User: The target is a YopX family protein from Paenibacillus.

Target sequence: MSREYKFRAWDGTEMYTPILADGKIYRCGRDFEDGNDAPHDNLMQYTGLKDKMGTGIYEGDILKVPDLYETPENTSMTYHNEIIRFSNCAFRLGNQLLCDYAEYVADECEVIGSKYTHPHLLKEGEGCSI

Starting binder: GPSPLPDSLARALGSVKASDIPRRIEVLEEMIRALPDHPELRDLARRALADLRATGDHETFRQLRRAYNGMNRRLQEENQ

Predicted complex (target, then binder):
Amino acid sequence: MSREYKFRAWDGTEMYTPILADGKIYRCGRDFEDGNDAPHDNLMQYTGLKDKMGTGIYEGDILKVPDLYETPENTSMTYHNEIIRFSNCAFRLGNQLLCDYAEYVADECEVIGSKYTHPHLLKEGEGCSI
Amino acid sequence: GPSPLPDSLARALGSVKASDIPRRIEVLEEMIRALPDHPELRDLARRALADLRATGDHETFRQLRRAYNGMNRRLQEENQ
Repeated sequence: MSREYKFRAWDGTEMYTPILADGKIYRCGRDFEDGNDAPHDNLMQYTGLKDKMGTGIYEGDILKVPDLYETPENTSMTYHNEIIRFSNCAFRLGNQLLCDYAEYVADECEVIGSKYTHPHLLKEGEGCSI
Repeated sequence: GPSPLPDSLARALGSVKASDIPRRIEVLEEMIRALPDHPELRDLARRALADLRATGDHETFRQLRRAYNGMNRRLQEENQ
């Protein structure tokens, strides 16, 4: 099966779809034609998975994950946030392999932001690489 | 402390598609055998199994998957 080569990029202010050529990032076709690359912009790979709303999931996305655990204190659904990372040659949901949770993500999780647009949704240290 | 939850069952619960009911049944049968120290999860697994066999309804399976993942996170936090 051929790989999907989809990327999202962050220019410090906005997300955009980059043009990738010759090891360089370009913000648009005019910049590519003019040789005006964006070497400091951050790339995010598409994971190949979609959330429960059909939203494509990219590296750096923050997912709202259900926590429901029946206890006397927890009588309703609760949630926690997890970040999508790429490390050790694999996409991860937090510290877990994403492929091991692919159906859980597709059935029950929702993209609610990215580490770039919504860093405040992460616990301290989870998205601090910026 | 309480027995750890098998990672292999977490992976199976999180990755087996709803369209693969036979495989979900196999996972639930393994859970019922594998979790002697977690009667609440075993009971929920038995209910999920019964629902899948009777009507093909996956709601109890989703409840079990959430409960399993929540318990697994709690046990990991207690071992930090």

The structures and binding outcomes here are model predictions, so experiments might show something different. What does N69P/M71K do to the binder?

Reply: The design ranks far lower than the start. Binder Asn69, in helix 4, lies against target Tyr104, while Met71 has no consistent contact. After the change, the model cannot place the binder reliably. Proline probably disrupts the helix, though Lys71 may contribute.

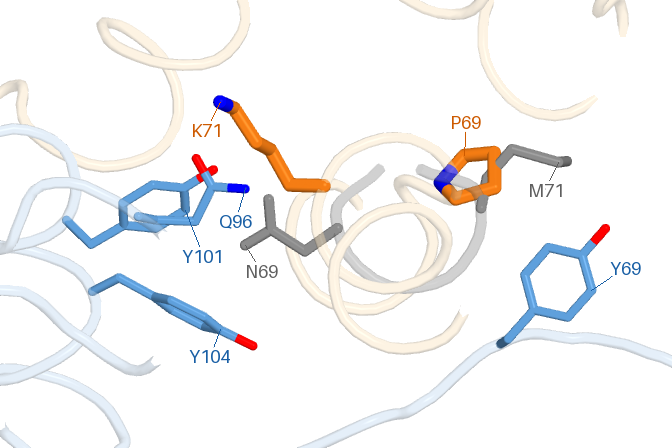
N69P/M71K overlaid on the earlier pose near target Tyr101 and Tyr104, with old side chains gray, new ones orange and target residues blue. The close-ups each come from a single predicted structure, whose polar contacts are dashed; the text follows the consensus of the predictions, so the two can differ.

User: What about A10V/R65I?

Reply: By the model, it is far less likely to bind. Binder Ala10, in helix 1, only grazes the target, but Arg65, in helix 4, rests on target Tyr104 and forms salt bridges with Asp107 and Glu108. Isoleucine cannot pair with those acids, which may explain why no dependable pose emerges.

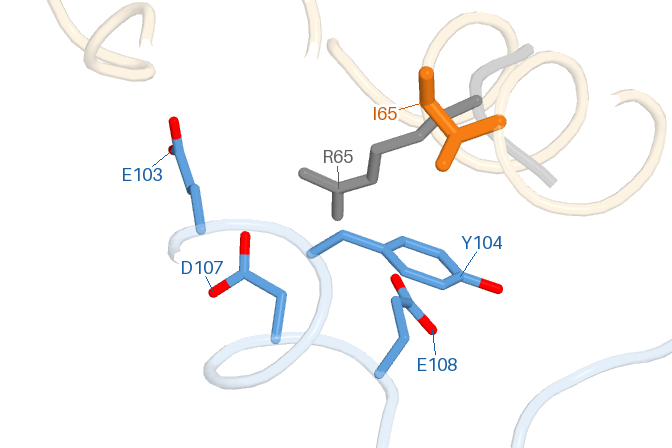
R65I beside target Tyr104, Asp107 and Glu108.

User: And R11K/A67N?

Reply: This design ranks higher and becomes the baseline. In helix 1, binder Arg11 lies against target Asp100, and Lys11 keeps that contact while adding a salt bridge. In helix 4, Ala67 brushes target Leu68, whereas Asn67 also reaches lightly to Tyr69 and Glu70. The new charge pair is a plausible benefit, but either substitution could be responsible.

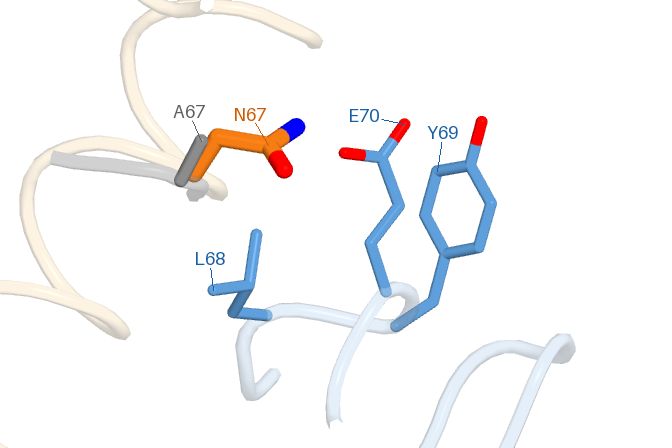
A67N beside target Leu68, Tyr69 and Glu70.

User: How does R62A/R73I compare with that baseline?

Reply: It ranks lower. Binder Arg62 has only light contact to lose, but Arg73 forms a salt bridge with target Asp67 and a hydrogen bond to His80. Ile73 instead meets target Glu82, Tyr101 and Tyr104, and the pose shifts. Binder Arg74 takes over Asp67, and Asn69 and Gly70 gain contacts, apparently without making up the loss.

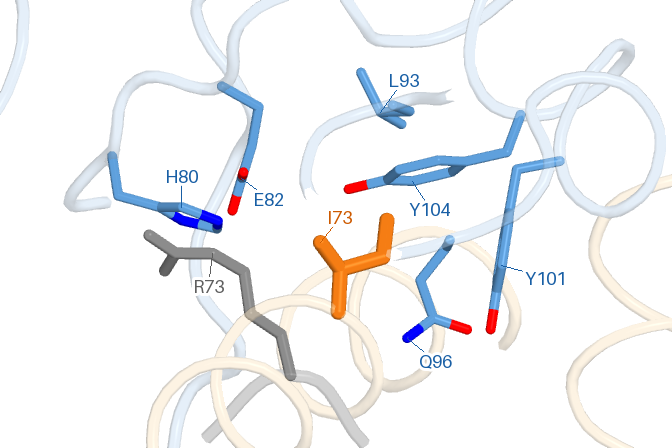
R73I near target His80, Glu82, Tyr101 and Tyr104, with the old binder overlaid on the new pose.

User: What happens with A10L/R66F?

Reply: The model finds it less likely to bind. Binder Leu10 settles against target Tyr101. In helix 4, Phe66 retains the arginine's contacts with target Pro66, Met77 and Glu108 and adds Leu68 and Tyr104, but gives up the Glu108 salt bridge. Binder Arg62 picks that bridge up, while Gly14 loses its backbone hydrogen bond to target Ala102. The extra hydrophobic contact seems not to compensate.

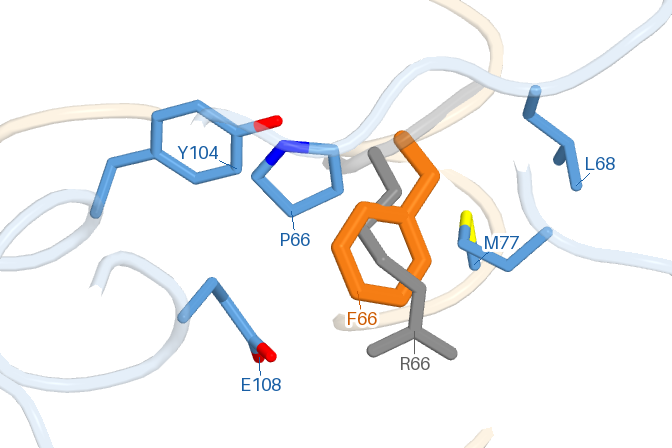
R66F among target Pro66, Leu68, Met77, Tyr104 and Glu108.

User: What does K11Y/R65N give?

Reply: A much lower ranking, with no reliable pose. Both substitutions remove a positive charge: binder Lys11 pairs with target Asp100, and Arg65 with Asp107 and Glu108. Asparagine is polar, but probably too short and neutral to stand in for arginine.

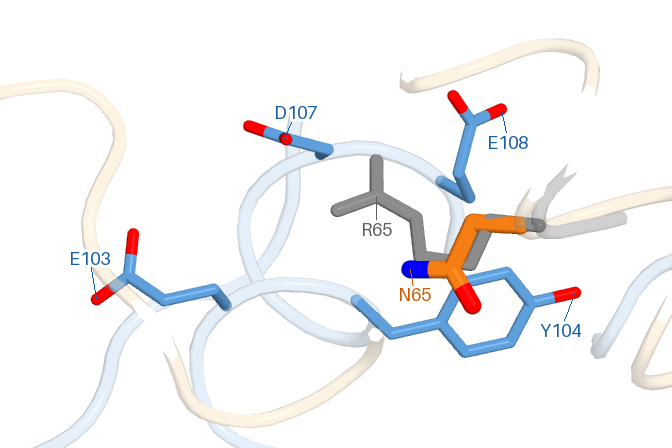
R65N near target Tyr104, Asp107 and Glu108.

User: How about N67K/M71W?

Reply: It falls far below the baseline. Binder Lys67 leans on target Leu68 but drops the asparagine's light contacts with Tyr69 and Glu70, and Trp71 just skims Leu68. Binder Gly14 again loses its bond to target Ala102. Larger side chains may unsettle the fit, though the contacts hardly explain so large a drop.

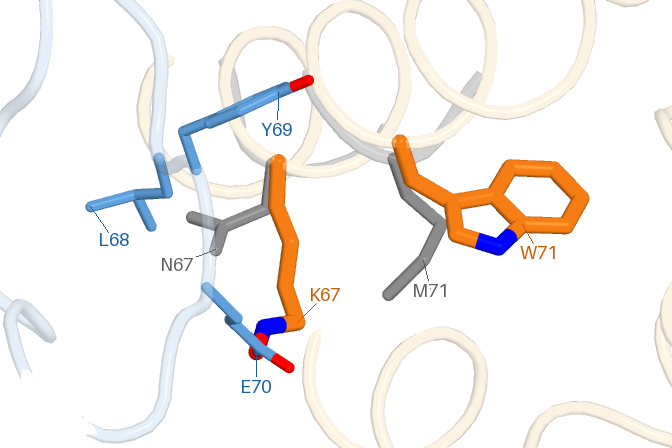
N67K/M71W alongside target Leu68, Tyr69 and Glu70.

User: And A10K/Q76H?

Reply: This design is less likely to bind, by the model. Binder Lys10 presses against target Tyr101, which alanine only grazes, and gains no salt bridge. Neither glutamine nor histidine at binder position 76, in helix 4, holds a lasting contact. The contacts leave the decline unexplained.

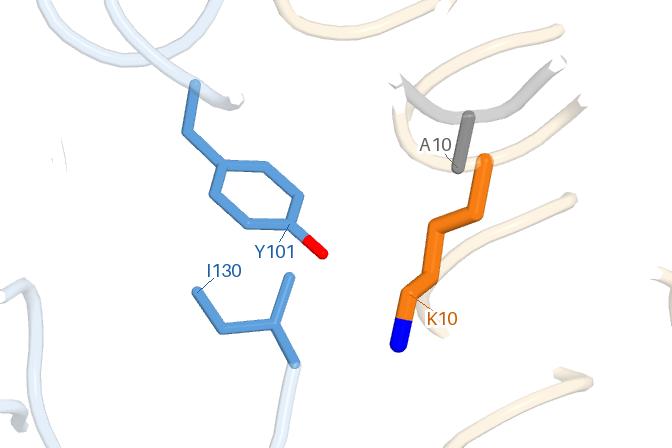
A10K near target Tyr101 and Ile130.

User: What is the result of K17H/E40H?

Reply: The ranking is essentially unchanged, and the baseline stays. In the loop after helix 1, binder His17 lies against target Glu103 as the lysine does. In helix 3, His40 skims target Glu70 like the glutamate it replaces. Binder Arg62 moves closer to target Glu108, to no evident benefit.

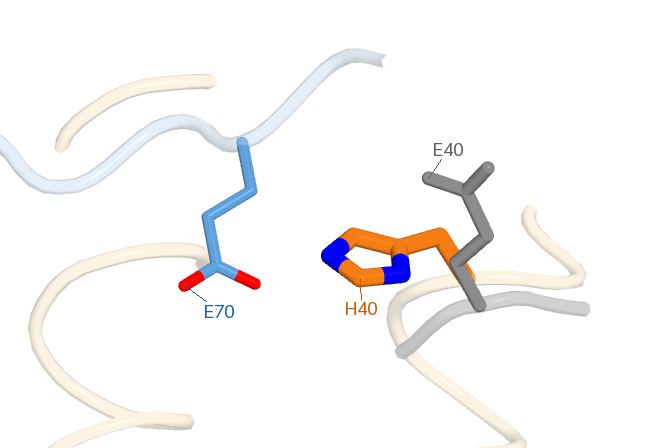
E40H beside target Glu70.

User: What about V16K/K17N?

Reply: Binding becomes far less likely in the model, which settles on no clear pose. Both binder loop residues border target Glu103, Val16 only lightly. Since the preceding design tolerates losing Lys17, the buried or structural role that valine often plays makes V16K a suspect, though Asn17 is not ruled out.

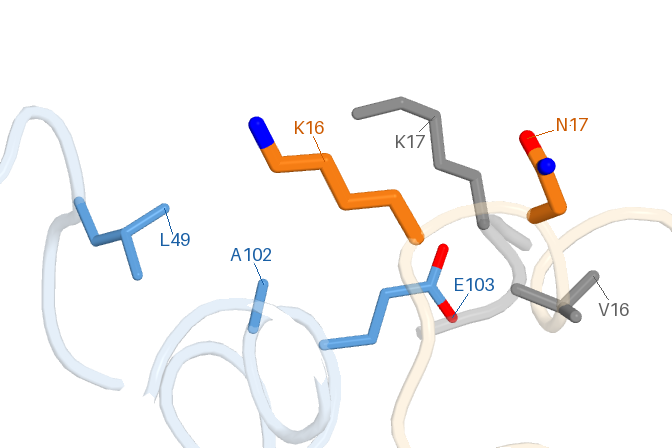
V16K/K17N near target Leu49, Ala102 and Glu103.

User: How does K17P/N69F fare?

Reply: It ranks about level with the baseline, which is kept. Binder Pro17 maintains contact with target Glu103, and Phe69 adds Tyr101 to the asparagine's contact with Tyr104. An aromatic ring appears to fit beside these tyrosines, but the pair brings no net gain.

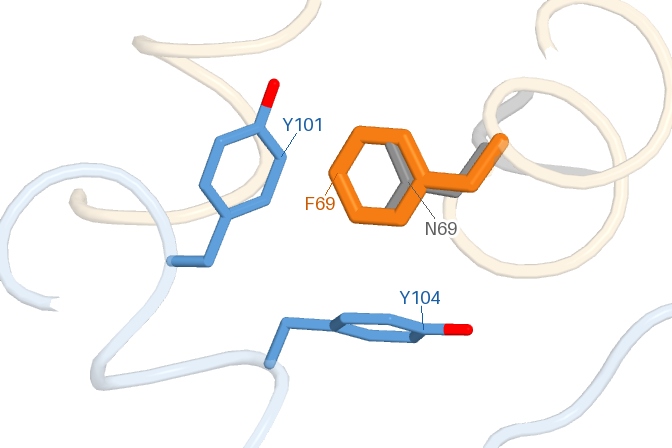
N69F beside target Tyr101 and Tyr104.

User: And Q63R/R65I?

Reply: The design ranks far lower, and its placement is uncertain. Binder Gln63, in helix 4, has no persistent contact here, while Arg65 bridges to target Asp107 and Glu108. Adding an arginine nearby does not rescue the design, suggesting that the charge's exact location matters.

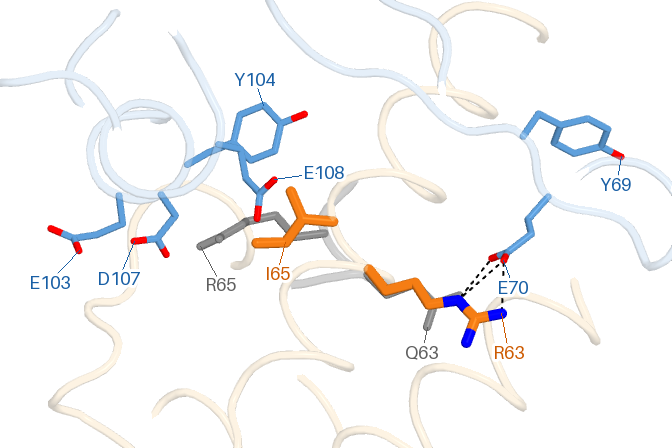
Q63R/R65I near target Glu70, Tyr104, Asp107 and Glu108.

User: What does R65V/G70S do?

Reply: The model rates it much less likely to bind and finds no trustworthy pose. Valine cannot form binder Arg65's salt bridges to target Asp107 and Glu108. Serine also adds a side chain where binder Gly70, in helix 4, passes close to target Leu68. Either could be harmful.

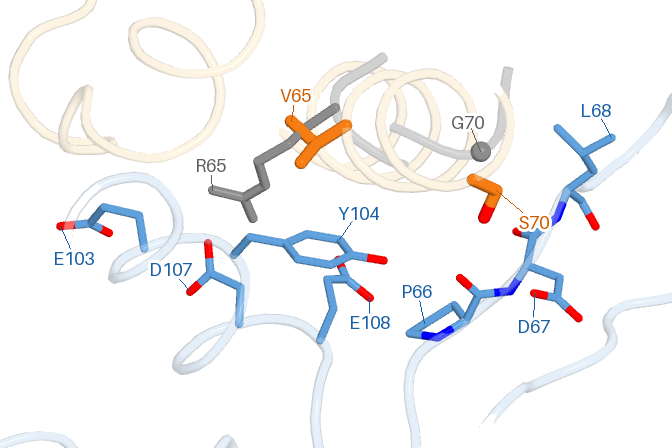
R65V/G70S near target Leu68, Tyr104, Asp107 and Glu108.

User: What about R66E/R73K?

Reply: Its ranking drops steeply, and no convincing complex forms in the model. Binder Glu66 puts a negative charge where arginine pairs with target Glu108, so repulsion is likely. Lys73 stays positive, but may not reproduce the arginine's bonds to target Asp67 and His80.

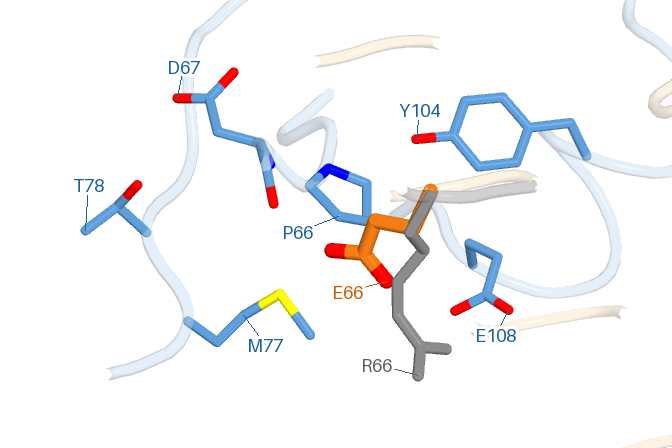
R66E overlaid on the earlier pose near target Pro66, Met77 and Glu108.

User: How does S15N/N67R turn out?

Reply: It ranks below the baseline. In helix 1, binder Asn15 touches target Asp100 as serine does. Arg67, like the earlier lysine, leans on target Leu68 and loses Tyr69 and Glu70, hinting that long basic side chains fit poorly here. The drop comes even though binder Arg24 gains a salt bridge with target Asp107 and Arg62 rests on Glu108.

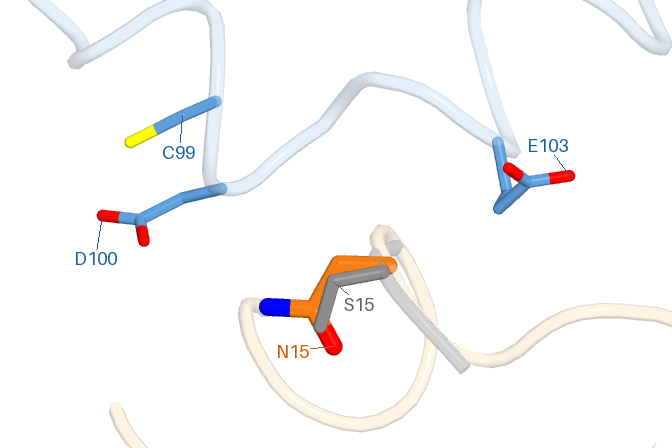
S15N near target Cys99, Asp100 and Glu103.

User: And E40P/G70A?

Reply: By the model, this design is far less likely to bind. Binder Pro40 brushes target Glu70 and Pro72, and Ala70 brushes Asp67 as well as Leu68. Binder Arg62 gains contact with target Glu108, but Lys11 loses its salt bridge to Asp100. Proline may distort helix 3, or the added methyl group may crowd a close approach.

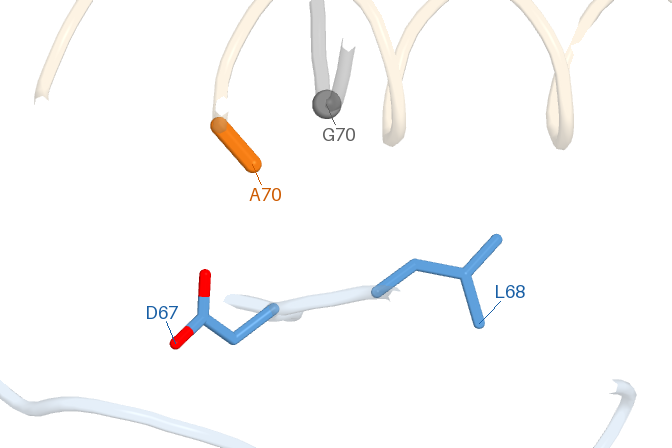
G70A beside target Asp67 and Leu68.

User: What happens with A10L/R66E?

Reply: It ranks far lower, without a reliable pose. Binder Leu10 adds bulk near target Tyr101, and Glu66 replaces the partner of target Glu108 with a like charge. A10L does retain a pose when paired with Phe66, which points toward the charge reversal as the larger problem.

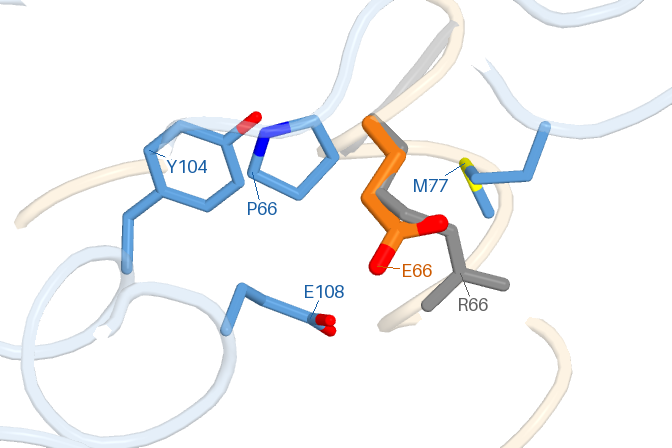
R66E overlaid on the earlier pose beside target Met77, Tyr104 and Glu108.

User: How about R65L/N67H?

Reply: The model makes binding much less likely and leaves the pose unresolved. Binder His67 alters a light contact with target Leu68, Tyr69 and Glu70. Leucine suits a helix and could lie against target Tyr104, but offers nothing to Asp107 or Glu108, so the lost charge is again the likely cause.

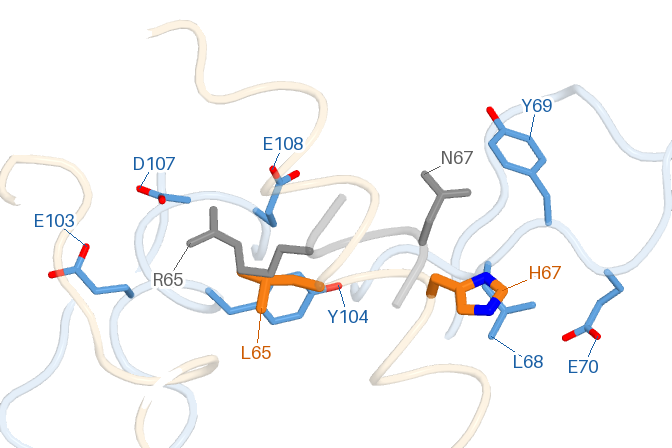
R65L/N67H near target Leu68, Glu70, Tyr104, Asp107 and Glu108.

User: And M31A/E40H?

Reply: This design ranks higher and becomes the baseline. Binder position 31, in helix 2, has no regular target contact before or after, and His40 loses the glutamate's faint contact with target Glu70. Removing an acid near another acid could help, but E40H gives no gain alongside K17H. Ala31 might act through the binder's fold; the contacts do not settle it.

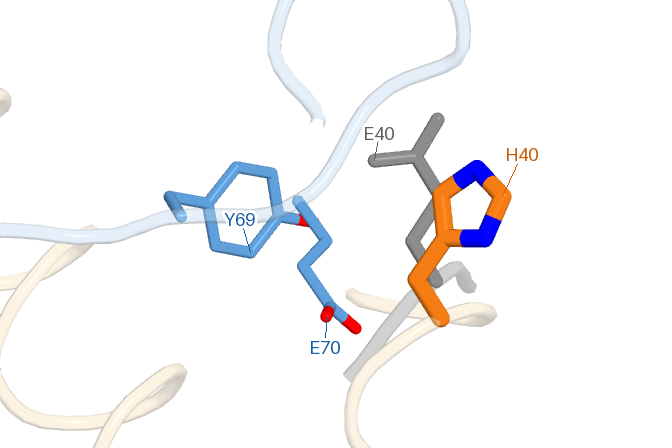
E40H near target Tyr69 and Glu70.

User: Which design is best overall?

Reply: The one carrying R11K/M31A/E40H/A67N, which ranks far above the start and has a confidently predicted interface.

Its sequence: GPSPLPDSLAKALGSVKASDIPRRIEVLEEAIRALPDHPHLRDLARRALADLRATGDHETFRQLRRNYNGMNRRLQEENQ

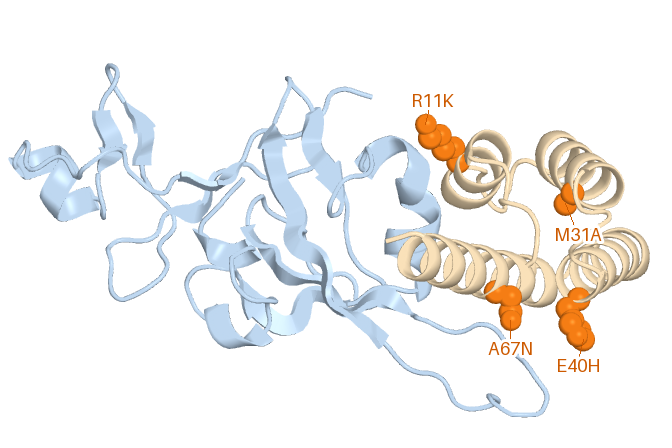
The whole final complex, with the target pale blue, the binder pale orange and side chains that differ from the start as orange spheres.

User: What does this target want from a binder?

Reply: The predictions favor well-placed positive charges on a largely acidic site. Binder helix 4 carries most of the interface. Arg65 lies on target Tyr104 and pairs with Asp107 and Glu108, and every design replacing it ranks far lower, though always with a second substitution. Binder Arg62 and Arg66 also pair with Glu108, while Arg73 bridges to target Asp67 and Glu82 and hydrogen-bonds to His80.

Neutral residues complete that helix in the best design. Binder Gln63 and Asn67 hydrogen-bond to target Glu70, the latter through the target's backbone. Binder Met71 rests on target Tyr69, and Asn69 on Tyr104, where phenylalanine also seems tolerated.

On helix 1, the model favors binder Lys11 against target Asp100, with Gly14 making backbone hydrogen bonds to Ala102, Glu103 and Tyr104. Binder Lys17 pairs with Glu103 but appears replaceable.

As far as paired substitutions can show, the predictions argue against uncharged residues at binder position 65, an acid or phenylalanine at 66, and replacing Arg73. They also disfavor enlarging Ala10 or Gly70, lysine at 16, long basic side chains at 67, and proline within the helices.